Supplementary note on substitutions in a nanobody directed at the PqqD chaperone of Streptomyces

The target was the pyrroloquinoline quinone biosynthesis peptide chaperone PqqD from Streptomyces, a small protein that binds the precursor peptide of the PQQ cofactor. The sequence used may be one domain of it. The structures and outcomes given here were all computed, not measured; they are plausible, but no experiment has confirmed them.

Target sequence: MTATVWRPALPPGGLLRTDAARGQEVLLLPERVVVLHGSARRVLELCDGQHTVDDITTQLTQQHPGSARAEDIAHFLTRLHAQGCLQ

Starting nanobody sequence: QVQLVESGGGLVQAGGSLRLSCAASGNIANIIGTGWYRQTPGSQRELVATILLDGGRFAGNTNYVDSVKGRFTISGDNAKNTVYLQMSSLKPEDTAVYYCNLLLYDPSDKRPYEYWGQGTQVTVSS

Structure prediction before any mutation:
């Protein structure tokens, strides 16, 4: 029995892409497209299975002070997990 | 402390059905999400199905990987703290070890934690 601090990862086949025709950042999944807003792409670029939510939060707030709150980042990631868009 | 125990796996012929169970025990009041994953040797675990929780209750919002849609159903029983995966129309490519996963918010340190069961083998013969 093991508990580990969650290290979010894009699911297999998940890709971050720019849809230049529509001016959007997207997460491509095998059967759907999720439109990304604000700093969402920057957050998901760190979801490689090797960063905790704390690691992601620290890196983003240090690189972009005041751009995102820790609780907002955690909420975003846990919602994506619940929707099957993140592991 | 939280524990997850999977059961219900086994050997079944193609076209058959199985129901997997994942019984959770311990303090599970702050569950964020739960799901079923599967893994074959040499591969990463892949998502099979998730069910959304609202206030620690299985709320019925579900998501599935495309390869199992229409064949598998995830559900929960709040009274038993158990999540199920009903598998029907099984195919040889569904053969894997199936794991349940629980994402739980720990209010004392405000971090989400993953819990994994030990896995249950599903083998689908042609």
């Amino acid at each position: 029995m093991t508990a580990t601090v969650w290290r979010p990862a894009l699911p297999p086949g998940g890709l971050l892409r720019t849809d230049a025709a529509r001016g959007q950042e997207v997460l491509l999944l095998p059967e759907r497209v999720v439109v990304l807003h604000g700093s969402a792409r920057r957050v998901l670029e760190l979801c490689d299975g090797q960063h905790t939510v704390d690691d992601i939060t620290t890196q983003l707030t240090q690189q972009h002070p005041g751009s995102a709150r820790a609780e907002d980042i955690a909420h975003f990631l846990t919602r994506l997990h619940a929707q099957g868009c993140l592991q | 402390q939280v524990q997850l125990v999977e059961s219900g796996g086994g050997l079944v012929q193609a076209g058959g059905s199985l129901r997997l169970s994942c019984a959770a025990s311990g303090n599970i009041a702050n569950i964020i999400g739960t799901g079923w994953y599967r893994q074959t040797p040499g591969s990463q675990r892949e998502l099979v199905a998730t069910i959304l929780l609202d206030g620690g209750r299985f709320a019925g919002n579900t998501n599935y990987v495309d390869s199992v849609k229409g064949r598998f159903t995830i559900s929960g029983d709040n009274a038993k703290n158990t999540v199920y995966l009903q598998m029907s129309s099984l195919k040889p490519e569904d053969t894997a070890v199936y794991y349940c996963n629980l994402l739980l918010y720990d209010p004392s340190d405000k971090r989400p934690y993953e819990y994994w069961g030990q896995g249950t083998q599903v083998t689908v013969s042609s």

The binder was a single-domain antibody of 126 residues, numbered sequentially along the chain rather than by an antibody scheme. The model did not settle on one placement of the starting design against the target, so no contact could be assigned to any of its residues. Substitutions were made on the best design so far, called the running best, which at the outset was this starting design. A mutant replaced it only when predicted to bind better.

Computed for N101→S with L103→V: weaker binding to the target than the running best, which was kept. Both residues lie early in CDR3. The first substitution shortened a polar side chain and the second trimmed a hydrophobic one. Neither the old nor the new residues had a reliable position at the interface, so contacts could not explain the result.

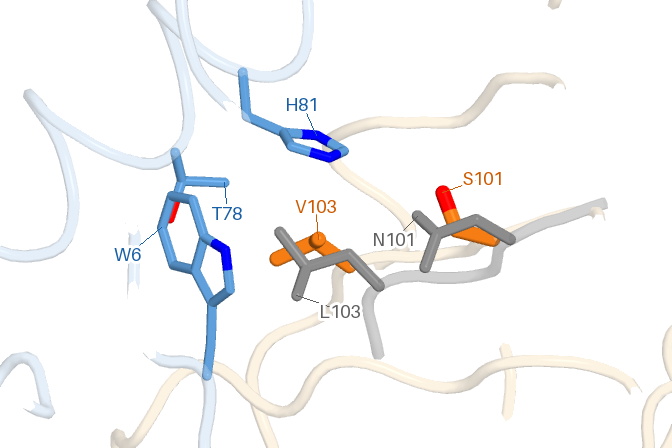
Close-up of N101→S and L103→V, with the old side chains in gray, the new ones in orange and target residues W6, T78 and H81 in blue. These views use one predicted model apiece and draw its polar contacts as dashes; the discussion ignores those that don't recur across predictions.

With T50→P and Y113→D in place, the binder was predicted to underperform the running best, which stayed unchanged. T50 is in CDR2 and Y113 is late in CDR3. Proline removed a small hydroxyl side chain and restricted the backbone, while aspartate exchanged an aromatic ring for a negative charge. The placement remained unsettled, and the loss could not be assigned to either substitution.

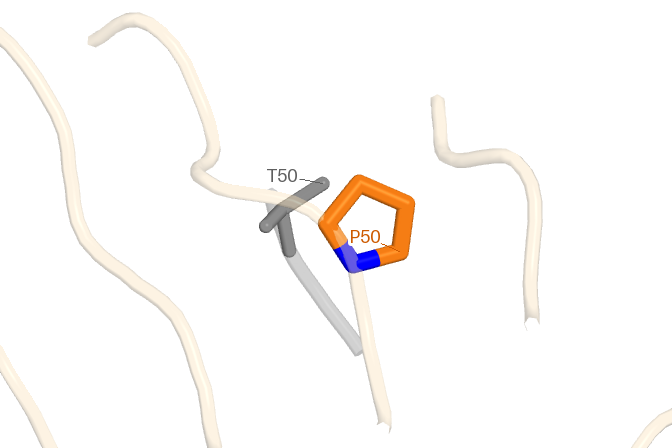
Close-up of T50→P, with the old binder laid onto the new pose and no target residue close enough to be drawn.

It was the N101→W, L103→K mutant whose binding was assessed next, and that binding was predicted to be weaker than that of the running best, which was retained. A bulky aromatic residue replaced a small polar one at the start of CDR3, and a positive charge replaced a greasy side chain two positions on. No dependable contact was seen before or after, so the structure offered no reason.

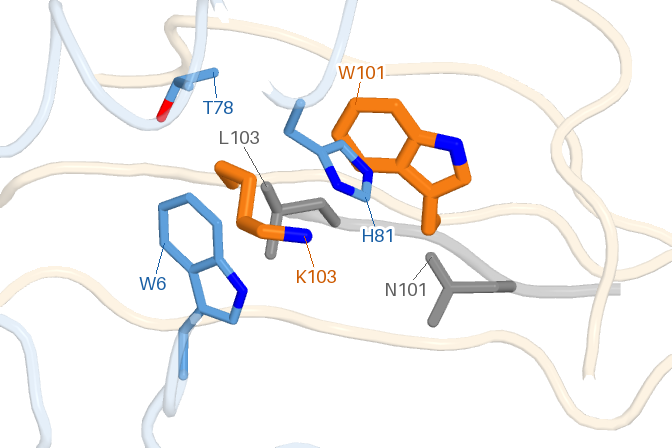
Close-up of N101→W and L103→K, with target residues W6, T78 and H81 drawn.

Annotation for Y113→S with E114→M: predicted to be affinity-reducing, so the running best stood. These neighbors sit near the end of CDR3. Serine removed the tyrosine ring, and methionine replaced a negative charge with a long hydrophobic chain. Again the model gave neither version a settled interface, and the separate effects remained unknown.

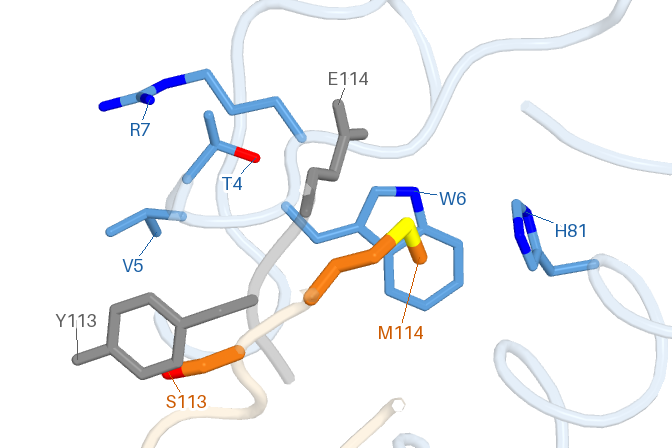
Close-up of Y113→S and E114→M, with target residues T4, V5, W6, R7 and H81 drawn.

Interface prediction for E114→K with Y115→D: likely worse than that of the running best, which was not replaced. The pair reversed the charge at 114 and put a charge in place of an aromatic ring at 115, both late in CDR3. With no reliable contacts on either side of the comparison, the cause could not be read from the structure.

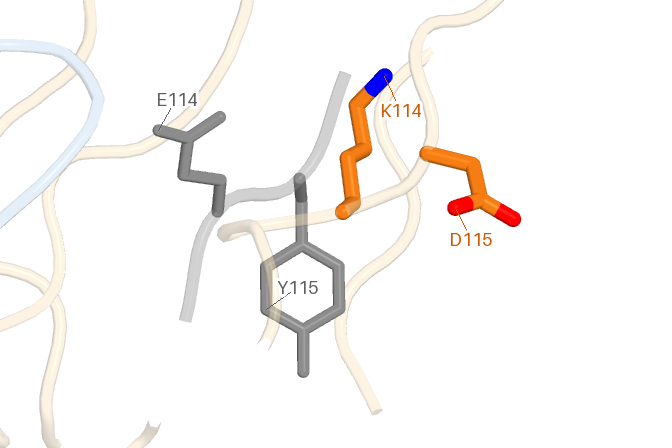
Close-up of E114→K and Y115→D, with the old binder laid onto the new pose and no target residue close enough to be drawn.

Computed for T50→M with L103→W: weaker binding to the target than the running best, which was kept. Here CDR2 gained a longer, hydrophobic side chain at 50, and CDR3 gained a large aromatic one at 103. The added bulk did not bring a settled placement, and the contacts did not show which substitution mattered.

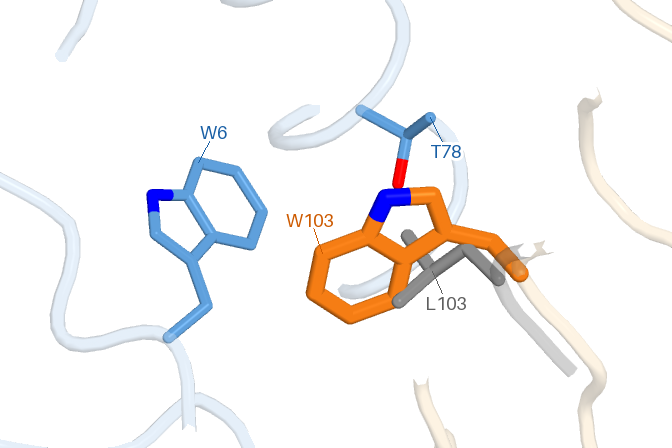
Close-up of L103→W, with the old binder laid onto the new pose and target residues W6 and T78 drawn.

With L103→Y as its only substitution, the binder was predicted to underperform the running best, which was retained. Tyrosine brought an aromatic ring and a hydroxyl to this CDR3 position in place of a purely aliphatic chain. Because it was tested alone, the decline belonged to this substitution. Its mechanism was still unclear, since neither residue had a dependable position against the target.

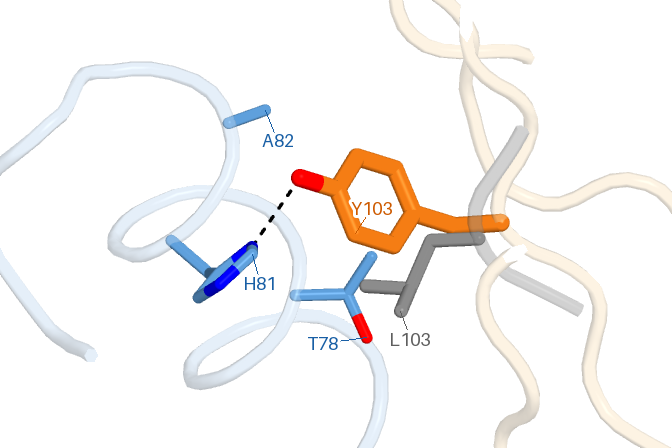
Close-up of L103→Y, with the old binder laid onto the new pose and target residues T78, H81 and A82 drawn.

It was the L52→F, R111→N mutant whose binding was assessed next, and that binding was predicted to be stronger than that of the running best; this mutant took its place. The model now gave a reliable interface. F52, in CDR2, lay against target A82. N111, in CDR3, rested on target V5, and its side chain hydrogen-bonded to the backbone of target V53 and D54. The compact, polar amide of N111 probably suited that exposed backbone, although the two substitutions were not separated.

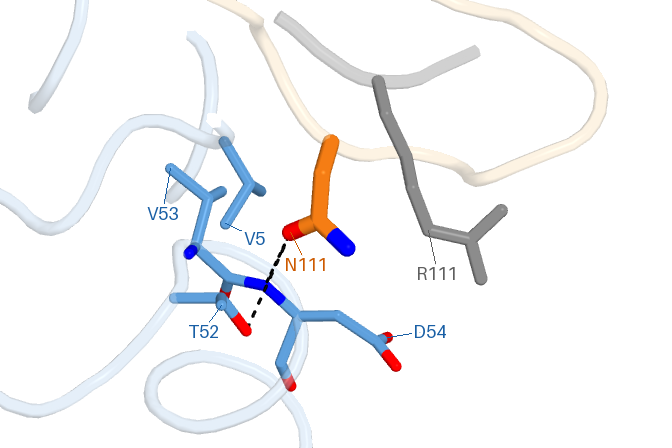
Close-up of R111→N, with target residues V5, T52, V53 and D54 drawn.

Annotation for D54→E with D109→T: predicted to be affinity-enhancing, and the mutant became the running best. Neither original aspartate had held a lasting contact. E54, in CDR2, still had none, while T109, in CDR3, only grazed target D54. Elsewhere, the binder's Y113 came to rest on target A3 and its Y115 on target M1. Removing the negative charge at 109, near the like-charged target D54, may have helped, but the pair was tested together.

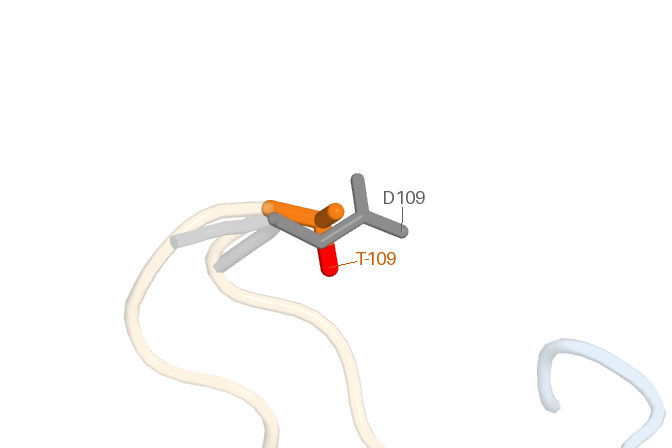
Close-up of D109→T, with no target residue close enough to be drawn.

Interface prediction for L103→R with P112→V: likely better than that of the running best, which this mutant replaced. L103 had lain against target W6 and H81; R103 kept both contacts and added a hydrogen bond to H81. V112 kept the backbone-to-backbone hydrogen bond that P112 had made with target W6, stayed against W6 and V53, and also reached A74. I32 gained contact with target A74 and H75, and Y37 gained a hydrogen bond to H81, while Y113 lost its contact with T4. The polar reach of arginine toward H81 was a plausible contributor, though its share could not be isolated.

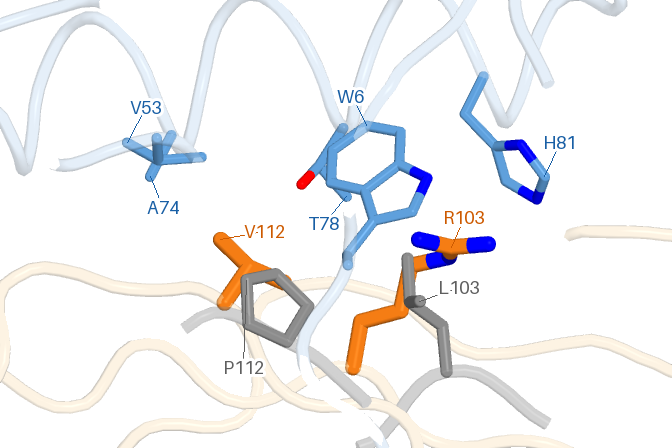
Close-up of L103→R and P112→V, with target residues W6, V53, A74, T78 and H81 drawn.

Computed for R103→L with Y105→L: much weaker binding to the target than the running best, which was kept. L103 still touched target W6 and H81 but lost the hydrogen bond to H81. Y105 had covered target A70, E71 and A74 and hydrogen-bonded through its side chain to the backbone of E71; L105 made only a marginal contact with A74. N63 also came away from target A82, and K110 lost its contacts with D54, including a backbone-to-backbone hydrogen bond. Leucine side chains cannot form hydrogen bonds, which probably accounted for part of the combined loss.

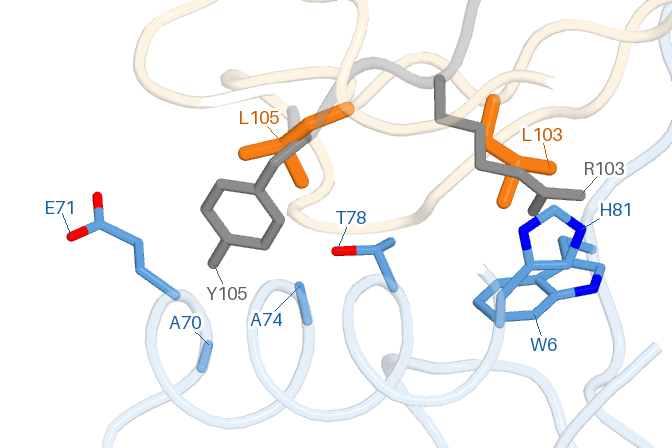
Close-up of R103→L and Y105→L, with target residues W6, A70, E71, A74, T78 and H81 drawn.

With I32→V and V112→S in place, the binder was predicted to underperform the running best by a wide margin, so the earlier design stood. I32, in CDR1, had touched target A74, H75 and T78, whereas V32 touched only T78. S112 kept the backbone-to-backbone hydrogen bond with target W6 and its contact there, but lost V53 and A74. Y105 and K110 also lost contacts with the target helix. Reduced hydrophobic surface at both substituted positions was the likeliest reason, without showing which one counted more.

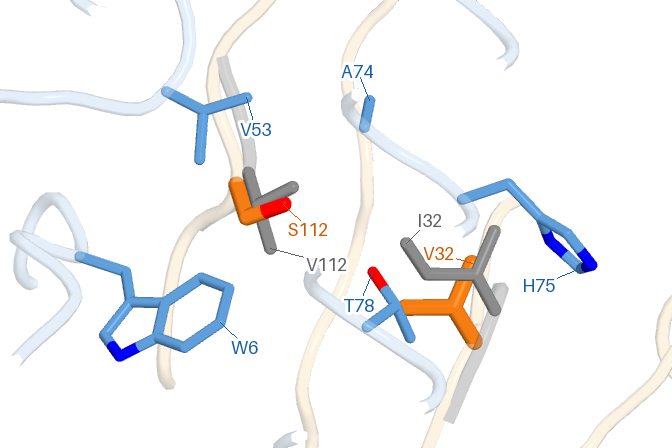
Close-up of I32→V and V112→S, with target residues W6, V53, A74, H75 and T78 drawn.

It was the Y105→L, E114→D mutant whose binding was assessed next, and that binding was predicted to be far weaker than that of the running best, which remained in place. L105 kept contact with target E71 but lost A70, A74 and the side-chain hydrogen bond to the E71 backbone. D114 retained the backbone-to-backbone hydrogen bond with target T4, yet no longer touched W6, as E114 had. L4 and N63 lost contacts as well. Loss of the tyrosine's ring and hydroxyl probably contributed, but the shorter acid at 114 was changed at the same time.

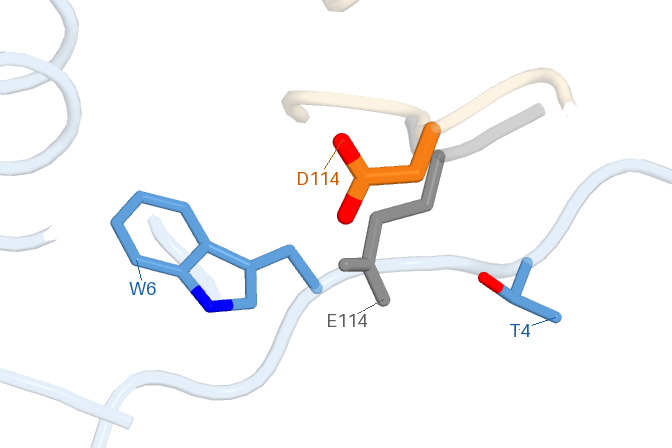
Close-up of E114→D, with target residues T4 and W6 drawn.

Annotation for Y113→L: predicted to be affinity-enhancing, and this mutant became the running best. The substitution was made alone, so the gain belonged to it. L113 rested on the same target residues as Y113, namely A3 and V5. Meanwhile N63 lost both its side-chain hydrogen bond to the backbone of target A82 and its contact with that residue. The listed contacts therefore did not explain the improvement.

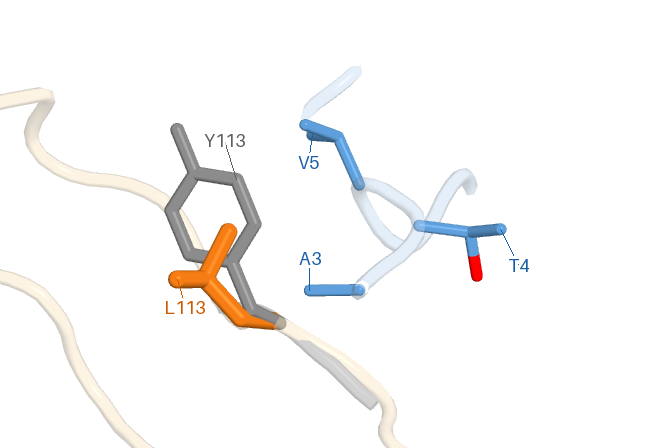
Close-up of Y113→L, with target residues A3, T4 and V5 drawn.

Interface prediction for Y105→K with N111→M: likely far worse than that of the running best, which was retained. Y105 had covered target A70, E71 and A74 and hydrogen-bonded to the E71 backbone. N111 had touched target V5 and hydrogen-bonded to T52 and to the backbone of V53 and D54. With both replaced, the model no longer found a settled placement. Methionine cannot supply the hydrogen bonds of the asparagine side chain, a likely part of the loss, although the lysine substitution may have mattered as much.

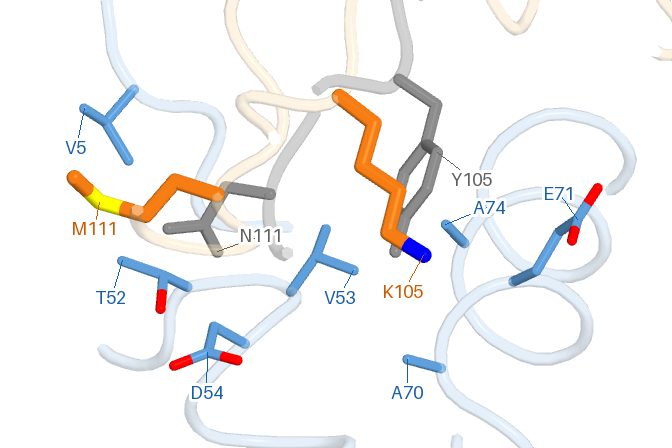
Close-up of Y105→K and N111→M, with target residues V5, T52, V53, D54, A70, E71 and A74 drawn.

Computed for V112→M with E114→G: much weaker binding to the target than the running best, which was kept. V112 had lain against target W6, V53 and A74, and E114 against W6; both had also joined their backbones to the target, at W6 and T4 respectively. None of these contacts could be assigned reliably in the mutant. Glycine offers no side chain to cover W6, which may have contributed, but the longer methionine at 112 could not be ruled out as the main cause.

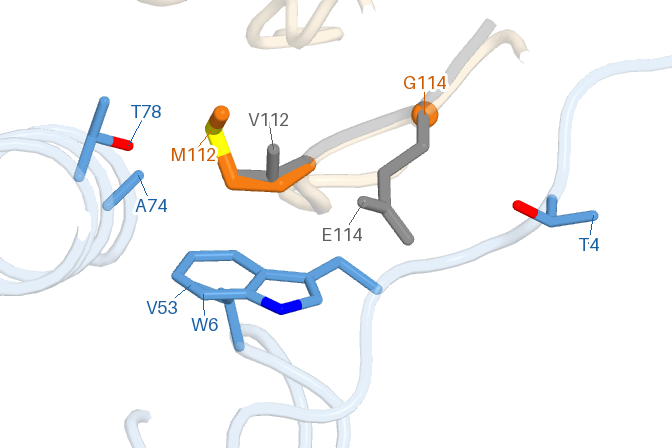
Close-up of V112→M and E114→G, with target residues T4, W6, V53, A74 and T78 drawn.

With L113→H and E114→V in place, the binder was predicted to outbind the running best, and it was carried forward. H113 had only a light contact with target T4 and V5, less than L113 had made with A3 and V5. V114 kept both the backbone-to-backbone hydrogen bond with T4 and the contact with W6. N63 regained its hydrogen bond to the A82 backbone and its contact there, while R103 lost contact with W6. An uncharged, hydrophobic side chain probably suited the aromatic W6 better than glutamate, though the histidine's part was not separated.

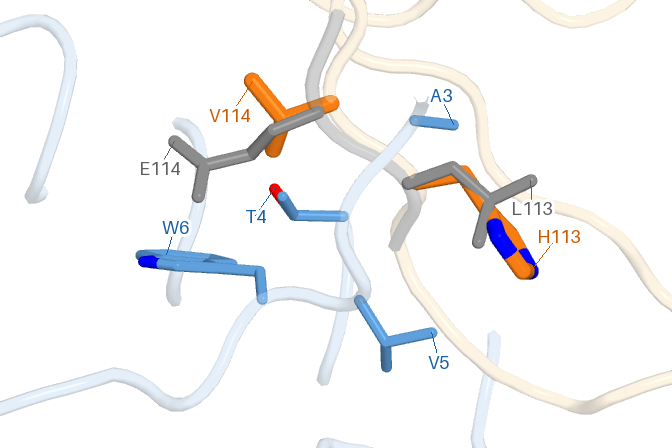
Close-up of L113→H and E114→V, with target residues A3, T4, V5 and W6 drawn.

It was the R103→P, V114→L mutant whose binding was assessed next, and that binding was predicted to be far weaker than that of the running best, which was not replaced. R103 had touched and hydrogen-bonded with target H81; P103 touched T78 instead. L114 preserved V114's contacts with T4 and W6. F52 shifted from H75 and T78 to A82, I32 lost A74, and V112 gained V53. Proline's inability to hydrogen-bond with H81 through its side chain was a likely factor, but the pair was not separated.

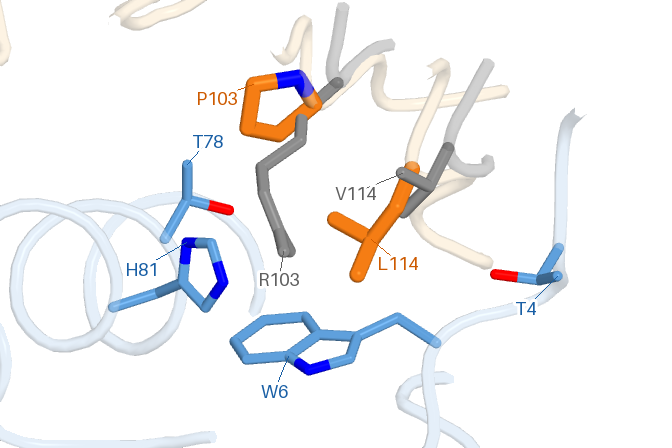
Close-up of R103→P and V114→L, with target residues T4, W6, T78 and H81 drawn.

The overall best was therefore the mutant that introduced H113 and V114. Relative to the starting design it carried L52→F, D54→E, L103→R, D109→T, R111→N, P112→V, Y113→H and E114→V, and its predicted binding was far better.

Best nanobody sequence: QVQLVESGGGLVQAGGSLRLSCAASGNIANIIGTGWYRQTPGSQRELVATIFLEGGRFAGNTNYVDSVKGRFTISGDNAKNTVYLQMSSLKPEDTAVYYCNLRLYDPSTKNVHVYWGQGTQVTVSS

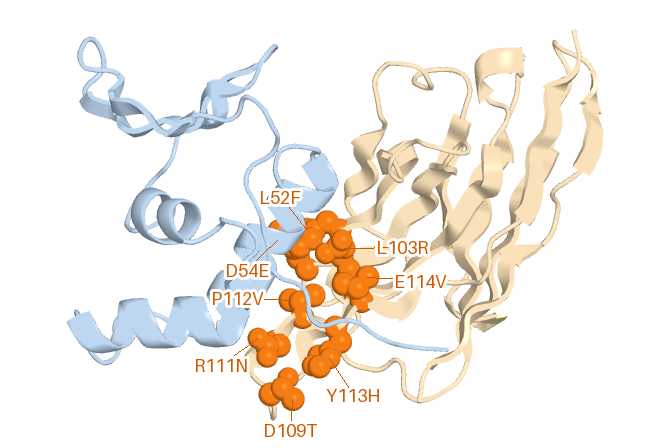
The whole final complex, with the target in pale blue, the binder in pale orange and the side chains that differ from the start shown as orange spheres.

In this design, CDR3 was modelled against the target's N-terminal strand-like stretch of loop, the T52–D54 segment and the A70–A74 part of a helix, while CDR1 and CDR2 covered the helix farther along, from A74 to A82.

For this target, the predictions favored a CDR3 that combined hydrogen bonding with modest hydrophobic side chains. At 105 they favored tyrosine, which covered A70, E71 and A74 and bonded to the E71 backbone; leucine and lysine appeared only in much weaker mutants, always with a second substitution. At 111 they favored a compact amide able to bond with T52, V53 and D54, and methionine there accompanied a large loss. At 112, valine was favored over serine and methionine beside W6 and A74, again from paired tests. At 114, valine was favored next to W6. Aspartate, glycine, lysine and methionine all came in weaker pairs, and leucine remained unresolved because it was tested only with P103.

At 103, arginine was favored for its bond with H81. Tyrosine was unfavorable when tested alone in the starting design, while the other replacements were confounded by partners. Position 113 tolerated more: leucine alone improved on tyrosine, and histidine was accepted alongside V114, but serine and aspartate occurred in weaker pairs.

Outside CDR3, the predictions favored a hydrophobic residue as large as isoleucine at 32 and an aromatic one at 52, both facing the helix around H75 and T78. They also favored keeping T50, whose side chain bonded to the A82 backbone, as did that of N63. E54 formed a salt bridge with target R79 in the best design, so an acid there was a reasonable choice. Negative charge was best avoided near target D54 and E31; the binder's D66 still lay close to E31, a possible weakness that was never tested.